# Minibinder substitutions against a Streptomyces lipoprotein

The target was a lipoprotein from Streptomyces, and the sequence may cover only one of its domains.

Target sequence: MNNGSALRPRLLAALGAALLLTSCSSAGEDDHRTTDERASHWGKDMGAPEASAFMKVAVPESATEVKGAVQINPQEDIYLLSFVTDERTAVRVAEDLRPEKPLRTRNQDLPGPTELFGHLGLAEPQSEKGVRWAGVCPPCVGDSRRSEVQWIEIHVLELDRGTTRVYMQAF

Starting binder: KKELLFEIKKMSLEERAEKLKELVEIAKNMPEKKEEADWLIKGIENHLKSGKYSKNSLYIFSQKIIRIIFS

Computed backbone of the complex, before any changes:
Amino acid sequence: MNNGSALRPRLLAALGAALLLTSCSSAGEDDHRTTDERASHWGKDMGAPEASAFMKVAVPESATEVKGAVQINPQEDIYLLSFVTDERTAVRVAEDLRPEKPLRTRNQDLPGPTELFGHLGLAEPQSEKGVRWAGVCPPCVGDSRRSEVQWIEIHVLELDRGTTRVYMQAF
Amino acid sequence: KKELLFEIKKMSLEERAEKLKELVEIAKNMPEKKEEADWLIKGIENHLKSGKYSKNSLYIFSQKIIRIIFS
């Protein structure tokens, strides 16, 4: 007896008259860029300037290896920013986010999101030994400068000799 | 803990949103986690209420709340 479980997702998707709720007919062009059914894609010509502007975070003048991207999603984009600077500067960037809890070591035994910083050629920061992190919900703390940001977080990883990689993501 | 996140990766957008709601309720019923959880829960609920979320943003929040629940 064949196991119809694999086929069930297809049938469930059809039964998921939720397609009506997603309002997308997939006939012809099999394009779901206007719906969440296709998943995300990376914005062309979108990089560190766009992420910096969204997060209201100035990339330090001392920074090197500046990278950024925007992952386009049907209802919400995810912005990525990364750069290398010195430890003191990295800590100051984190503190300027006004996190309710200071930078602290991240729990490393949970799998991270599917390949965000991998798009920038970087390992995902939550899996790096010694990484520290902080996060903030700007509306939760009344940060009107970041009125369009629902969540922003920062990871900092000491590379060597006082250099530190900063990873930021926001949505 | 890891198994739950793997299951969440298989979920649709709507399923992830419902799972995250369930996880938030679990964390709310853990008073010993209150100090660590309250700011995150507020952020998660604001995100869910906005209706502007993605599979990745819901996974990110699920990972964070799961860490608190099982810490």

All structures and all shifts in binding described here were computed predictions, and none was checked by experiment.

## K1L

The K1L candidate scored about level with the starting design, which remained the template. At the binder's N terminus, K1 had formed a salt bridge with target D109 and rested against L110. Leucine gave up the charge pair and only grazed L110, suggesting that this salt bridge contributed little.

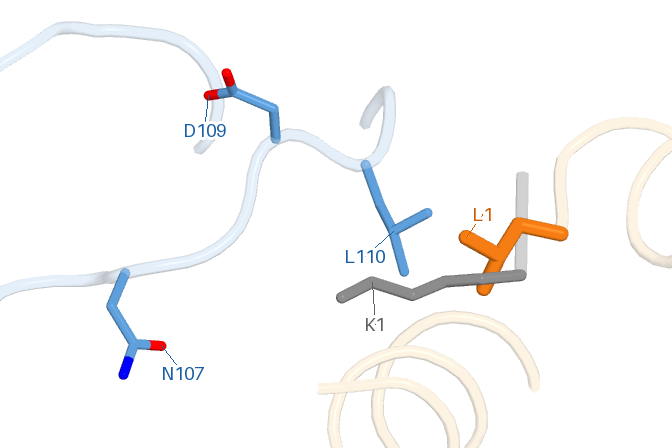
K1L, with the old side chain in gray, the new one in orange, and target N107, D109 and L110 in blue. Here and below, any dashes link polar atoms that lie close in one sampled model; the discussion ignores those that don't recur across predictions.

## K64Y

K64Y, in helix 4, left predicted binding about the same and was not kept. The lysine had paired with target E153 and lain against W151, but sat near the positive charge of R106. Tyrosine hydrogen-bonded to both R106 and E153, so new bonds and less repulsion may have offset the lost salt bridge.

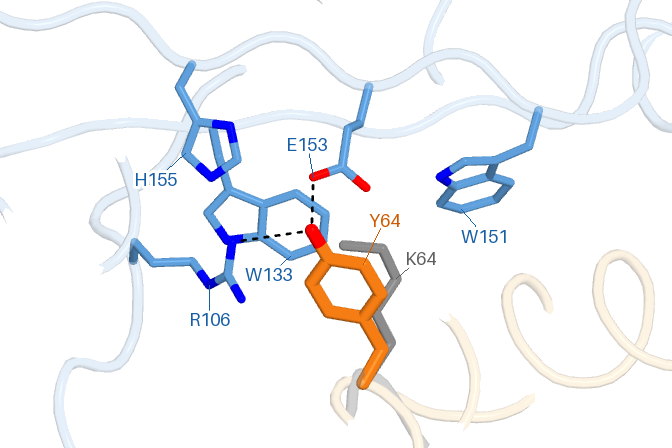
K64Y beside target R106, W151 and E153.

## N56F

N56F was predicted to impair binding. On helix 4, the asparagine had hydrogen-bonded to target Q71 and touched I78. The candidate could not be placed reliably on the target, so the cause was uncertain, although a phenyl ring is bulkier and cannot supply that bond.

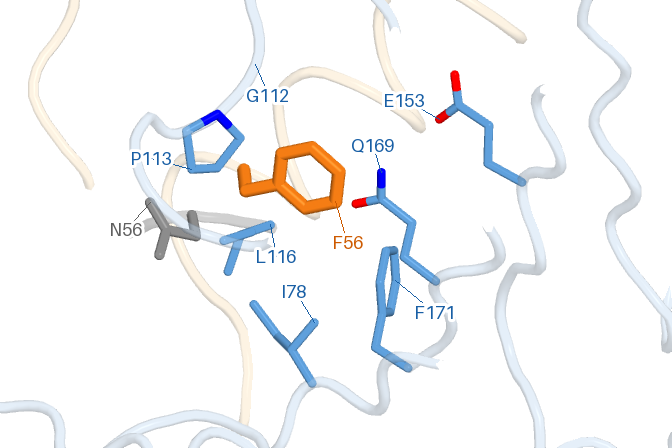
N56F among target I78, P113, L116 and F171.

## K64R

K64R made no appreciable difference to expected affinity, and the template kept lysine. Arginine preserved both the salt bridge to target E153 and the unfavorable proximity to R106, while leaning on W133 instead of W151. The balance of charges apparently changed little.

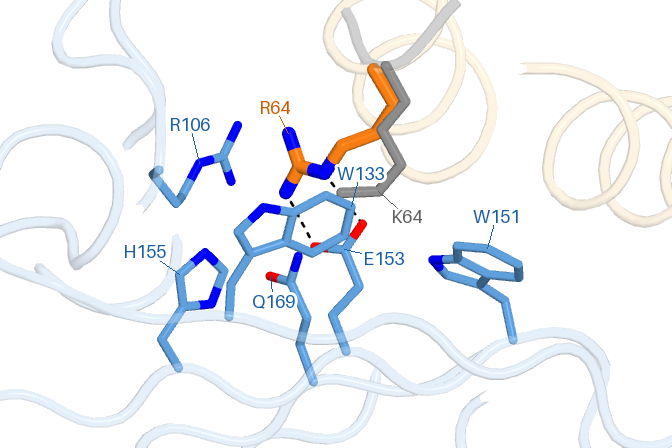
K64R with target R106, W133, W151 and E153.

## F6E

F6E was predicted to improve binding, and this candidate became the template. The helix 1 phenylalanine had made no consistent contact with the target, and glutamate only brushed target P111, so the contacts did not explain the gain. A charged side chain may simply have suited this peripheral site better.

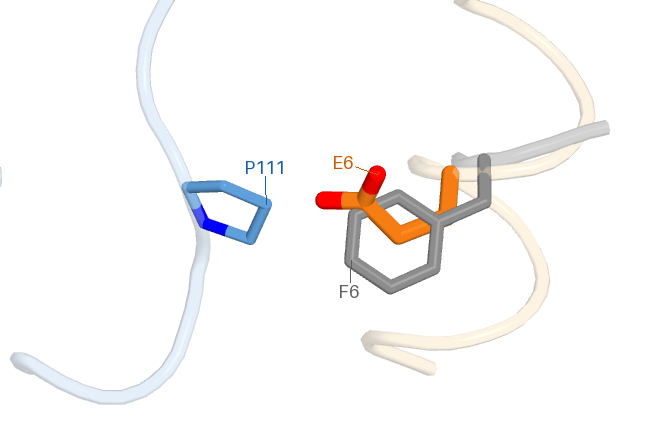
F6E near target P111.

## F61V

The F61V candidate scored below the new template. From helix 4, F61 had packed against the aromatic target residues W151 and F171. No dependable bound structure emerged with valine, whose short side chain may have removed packing that this template relied on.

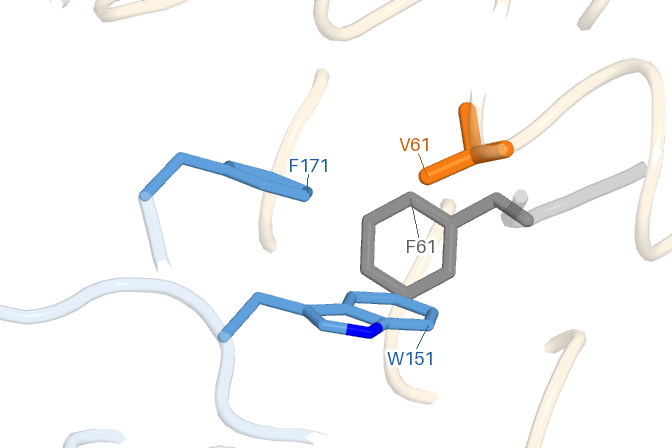
F61V opposite target W151 and F171.

## L5Y + K9E + N46D + I60M

With L5Y + K9E + N46D + I60M, the model judged the binder less likely to bind. Binder L5 had lain against target L110 and P111, and binder I60 against target P113 and F171, while the other two positions made only glancing contact. The candidate reshaped both nonpolar contacts and added negative charge, but its placement was uncertain and no single substitution could be blamed.

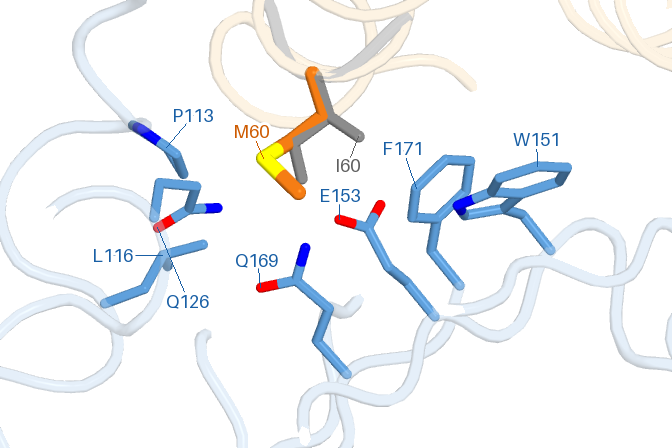
I60M near target P113 and F171, with the candidate laid onto the template's pose.

## L5F + K52R + Y53F + R67K

L5F + K52R + Y53F + R67K scored far below the template. Binder L5 and R67 had both touched target L110, while the binder's loop residues K52 and Y53 had skimmed target Q75 and E76. Each substitution was fairly conservative, yet together they left no well-defined binding position, and the earlier contacts did not account for so large a drop.

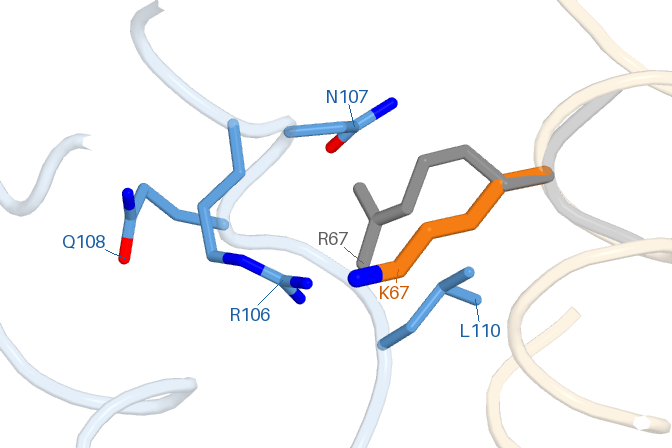
R67K near target R106, N107 and L110, with the candidate superimposed on the template's pose.

## H47Y + S57H + Y59L + R67I

The combination H47Y + S57H + Y59L + R67I was expected to reduce affinity. In the template, binder H47, S57 and Y59 had hydrogen-bonded to target Q150, E76 and the P111 backbone, respectively, and binder R67 had lain along target N107 and L110. Replacing so many polar groups may have been disruptive, but the modelled complex was too uncertain to show how.

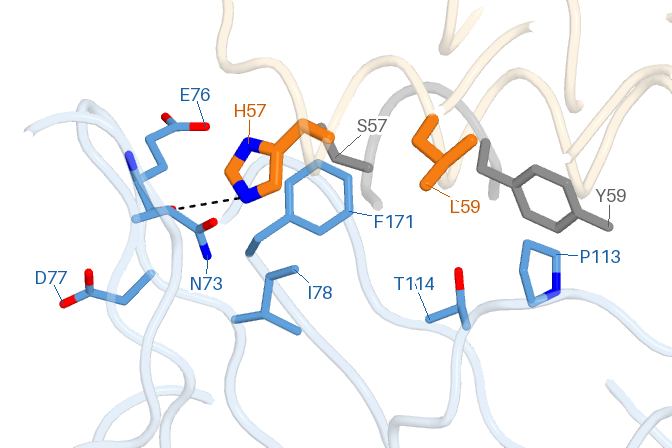
S57H and Y59L with target E76, P113 and F171.

## H47Y

On its own, H47Y scored far above the template and was carried forward. This helix 3 position stayed against target F171, while its hydrogen bond moved from Q150 to E76. Tyrosine's longer reach plausibly let it serve both the aromatic surface and the carboxylate. Elsewhere, binder Y53 and N56 gained hydrogen bonds to target Q75 and T114, respectively. The previous candidate's decline therefore appeared to involve its other substitutions.

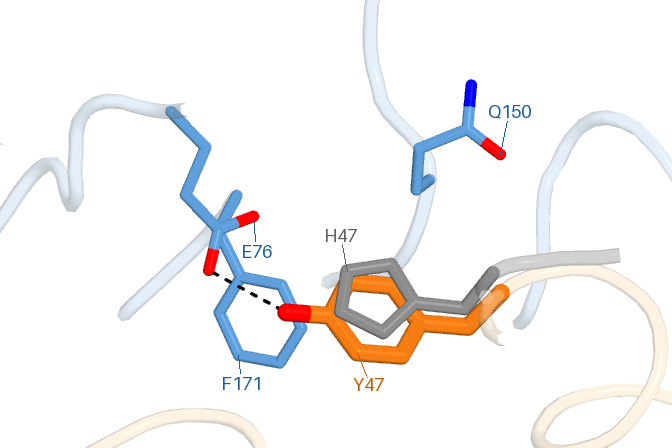
H47Y among target E76, Q150 and F171.

## K1M + N56M + Y59L + K64H

K1M + N56M + Y59L + K64H scored about even with the template and was not adopted. The first three substitutions gave up hydrogen bonds to target Q108, Q71 and the backbone of the P111 to T114 loop, but retained nonpolar contact. Binder M56 settled against target I78, P113 and L116, and binder H64 held target E153 by a hydrogen bond in place of the salt bridge. New packing may have balanced the polar losses.

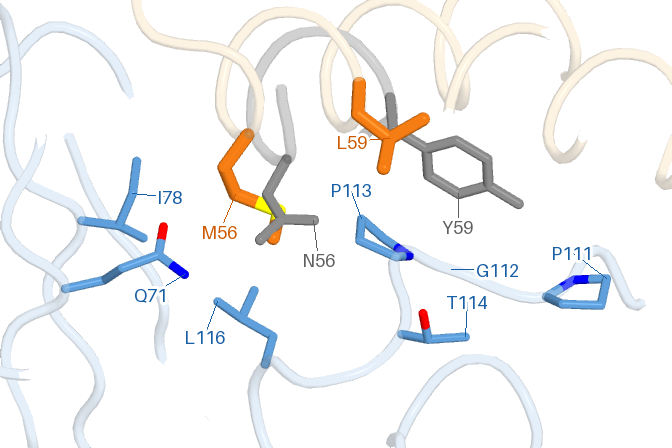
N56M and Y59L beside target Q71, I78, P113 and L116.

## L13I + W39Y + F61Y + R67I

A large loss of affinity was predicted for L13I + W39Y + F61Y + R67I. On helix 3, W39 had spanned target K101, W133, G135 and W151, whereas the smaller tyrosine met E100 and C140 instead. Binder I67 lost arginine's bond to the target Q108 backbone. Binder Y61 kept its aromatic partners, and position 13 hardly engaged the target. Losing the broad indole was a plausible cause, though it was not tested separately.

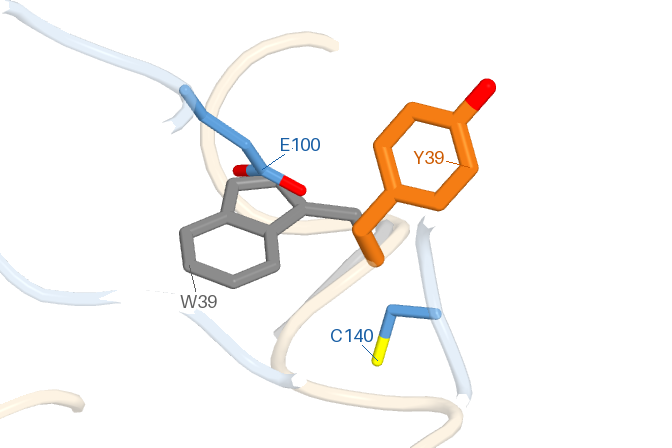
W39Y with target E100 and C140, the old binder laid onto the new pose.

## E6Y + K42F + K52R + K64I

E6Y + K42F + K52R + K64I was much less likely to bind, by the model. Binder I64 still touched target W151 but could not pair with E153, and binder F42 lost lysine's contact with target C140. Binder Y6 gained packing against target P111, while binder R52 only skirted target Q75 and E76. The unchanged binder W39 also lost several partners, so the damage may have been spread across the interface.

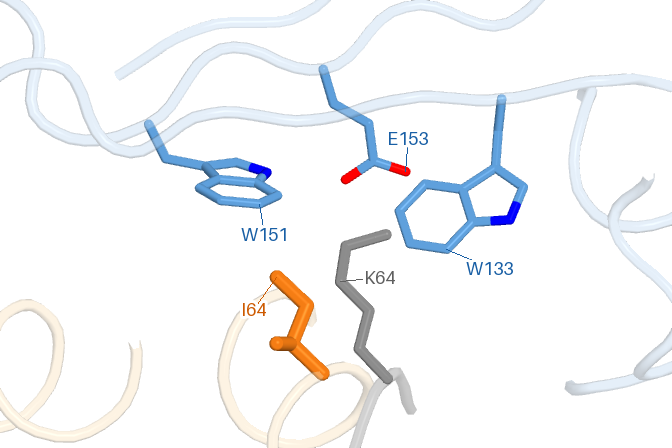
K64I facing target W133, W151 and E153.

## N56E

N56E was predicted to impair binding severely. Asparagine had hydrogen-bonded to target Q71 and the T114 backbone, but glutamate retained only contact with L116. Since methionine had been tolerated here in a combination, the lost bonds were probably not the whole explanation. Placing a charge against a partly nonpolar surface may have added to the cost.

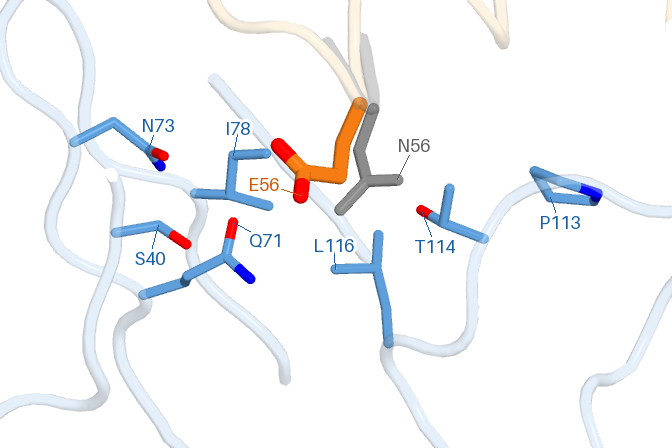
N56E among target Q71, I78, T114 and L116.

## Y47H + Y59M + K64N + R67E

Y47H + Y59M + K64N + R67E was expected to enhance affinity and became the template. Binder R67 had placed a positive charge beside target R106, and glutamate turned that pairing into a salt bridge. The neutral binder N64 hydrogen-bonded to both R106 and E153 of the target.

Binder M59 kept contact with target P113 but lost tyrosine's backbone bonds, and the restored binder H47 now bonded to target E76. Better charge matching along helix 4 was a reasonable explanation, but no substitution was isolated as the source of the gain.

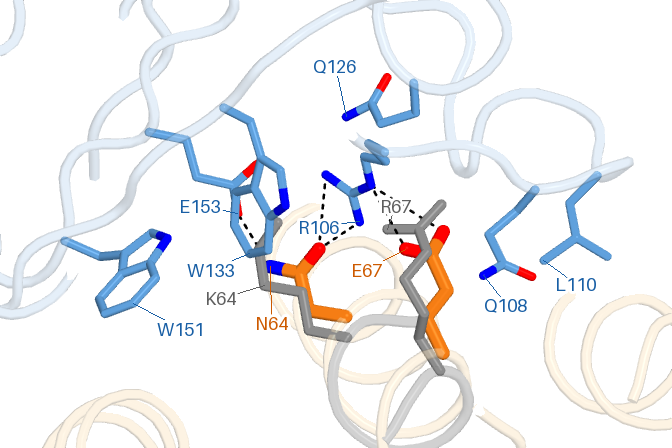
R67E and K64N with target R106, Q108, W133 and E153.

## F61V on the updated template

This time F61V scored about the same as the template, which was retained. Valine lost target W151 but still reached F171. Binder I60 also gained contact with F171, and binder E35 formed a salt bridge with target K101. The contrast with the earlier F61V candidate suggested that the revised interface depended less on this ring.

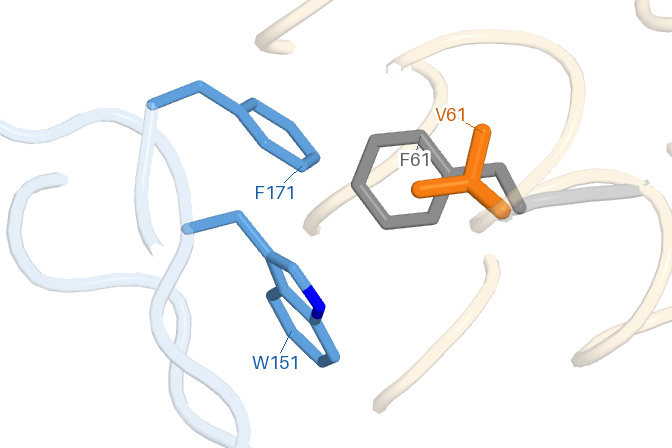
F61V in the updated template, beside target W151 and F171.

## F61N

Predicted binding was essentially unchanged by F61N, and phenylalanine stayed. Asparagine made only faint contact with target W151 and F171, where the ring had packed. Binder I60 again picked up target F171, perhaps compensating in part.

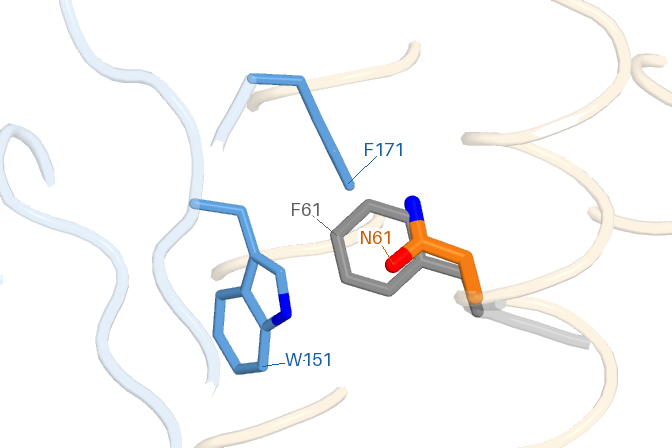
F61N next to target W151 and F171.

## K42W + H47W + K52N + S57Y

The K42W + H47W + K52N + S57Y candidate scored far below the template. Binder W42 lost lysine's salt bridge to target E100, and binder N52 scarcely reached target Q75. Binder W47 and Y57 still met target F171, but neither position kept its hydrogen bond to E76. A new bond from Y57 to the target D77 backbone apparently did not make up for these combined losses.

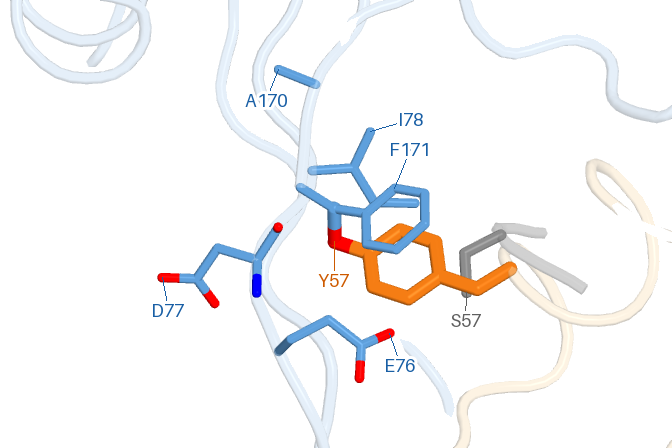
S57Y beside target E76, D77, I78 and F171.

## The final design: F6E + Y59M + K64N + R67E

The best candidate overall came from Y47H + Y59M + K64N + R67E. It retained F6E, had the starting histidine back at position 47, and scored far above the starting design, with a confidently predicted interface.

Final binder: KKELLEEIKKMSLEERAEKLKELVEIAKNMPEKKEEADWLIKGIENHLKSGKYSKNSLMIFSQNIIEIIFS

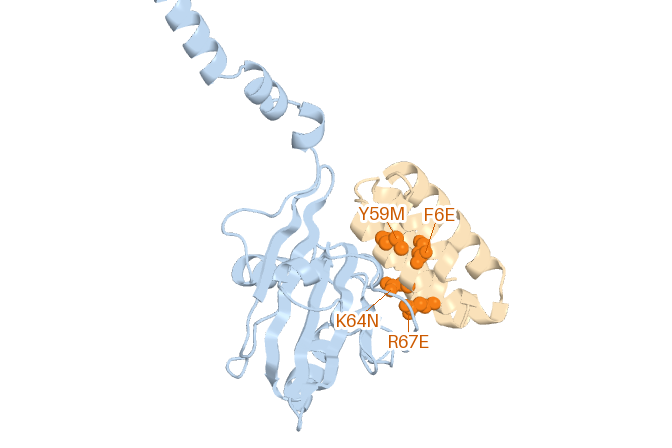
The final complex, with the target in pale blue, the binder in pale orange, and side chains that differ from the start as orange spheres.

## What the target wanted from a binder

The predictions favored an interface carried by binder helices 3 and 4, with large nonpolar side chains over target W133, W151 and F171. Binder W39 covered a broad patch, supported by L40 and F61, although F61 became replaceable in the final template. Binder M59 and I60 lay along the target loop at P113 and T114.

Around this core, the model preferred matched polar groups. Target E76 was met by histidine or tyrosine at binder position 47, with tyrosine far ahead in the only direct comparison, and by serines at 54 and 57. Binder N56 suited target Q71, and binder K42 paired with target E100. Binder position 64 accepted several side chains able to bond to target E153, and the best design combined N64 with an acidic residue at 67 facing target R106. At the edge of the interface, glutamate was favored over phenylalanine at binder position 6.

The predictions argued against glutamate or phenylalanine at binder position 56. Less directly, since the evidence came from combinations, they also disfavored shrinking W39, making position 64 purely nonpolar, and loading positions 42, 47 and 57 with bulky rings at the expense of their polar contacts.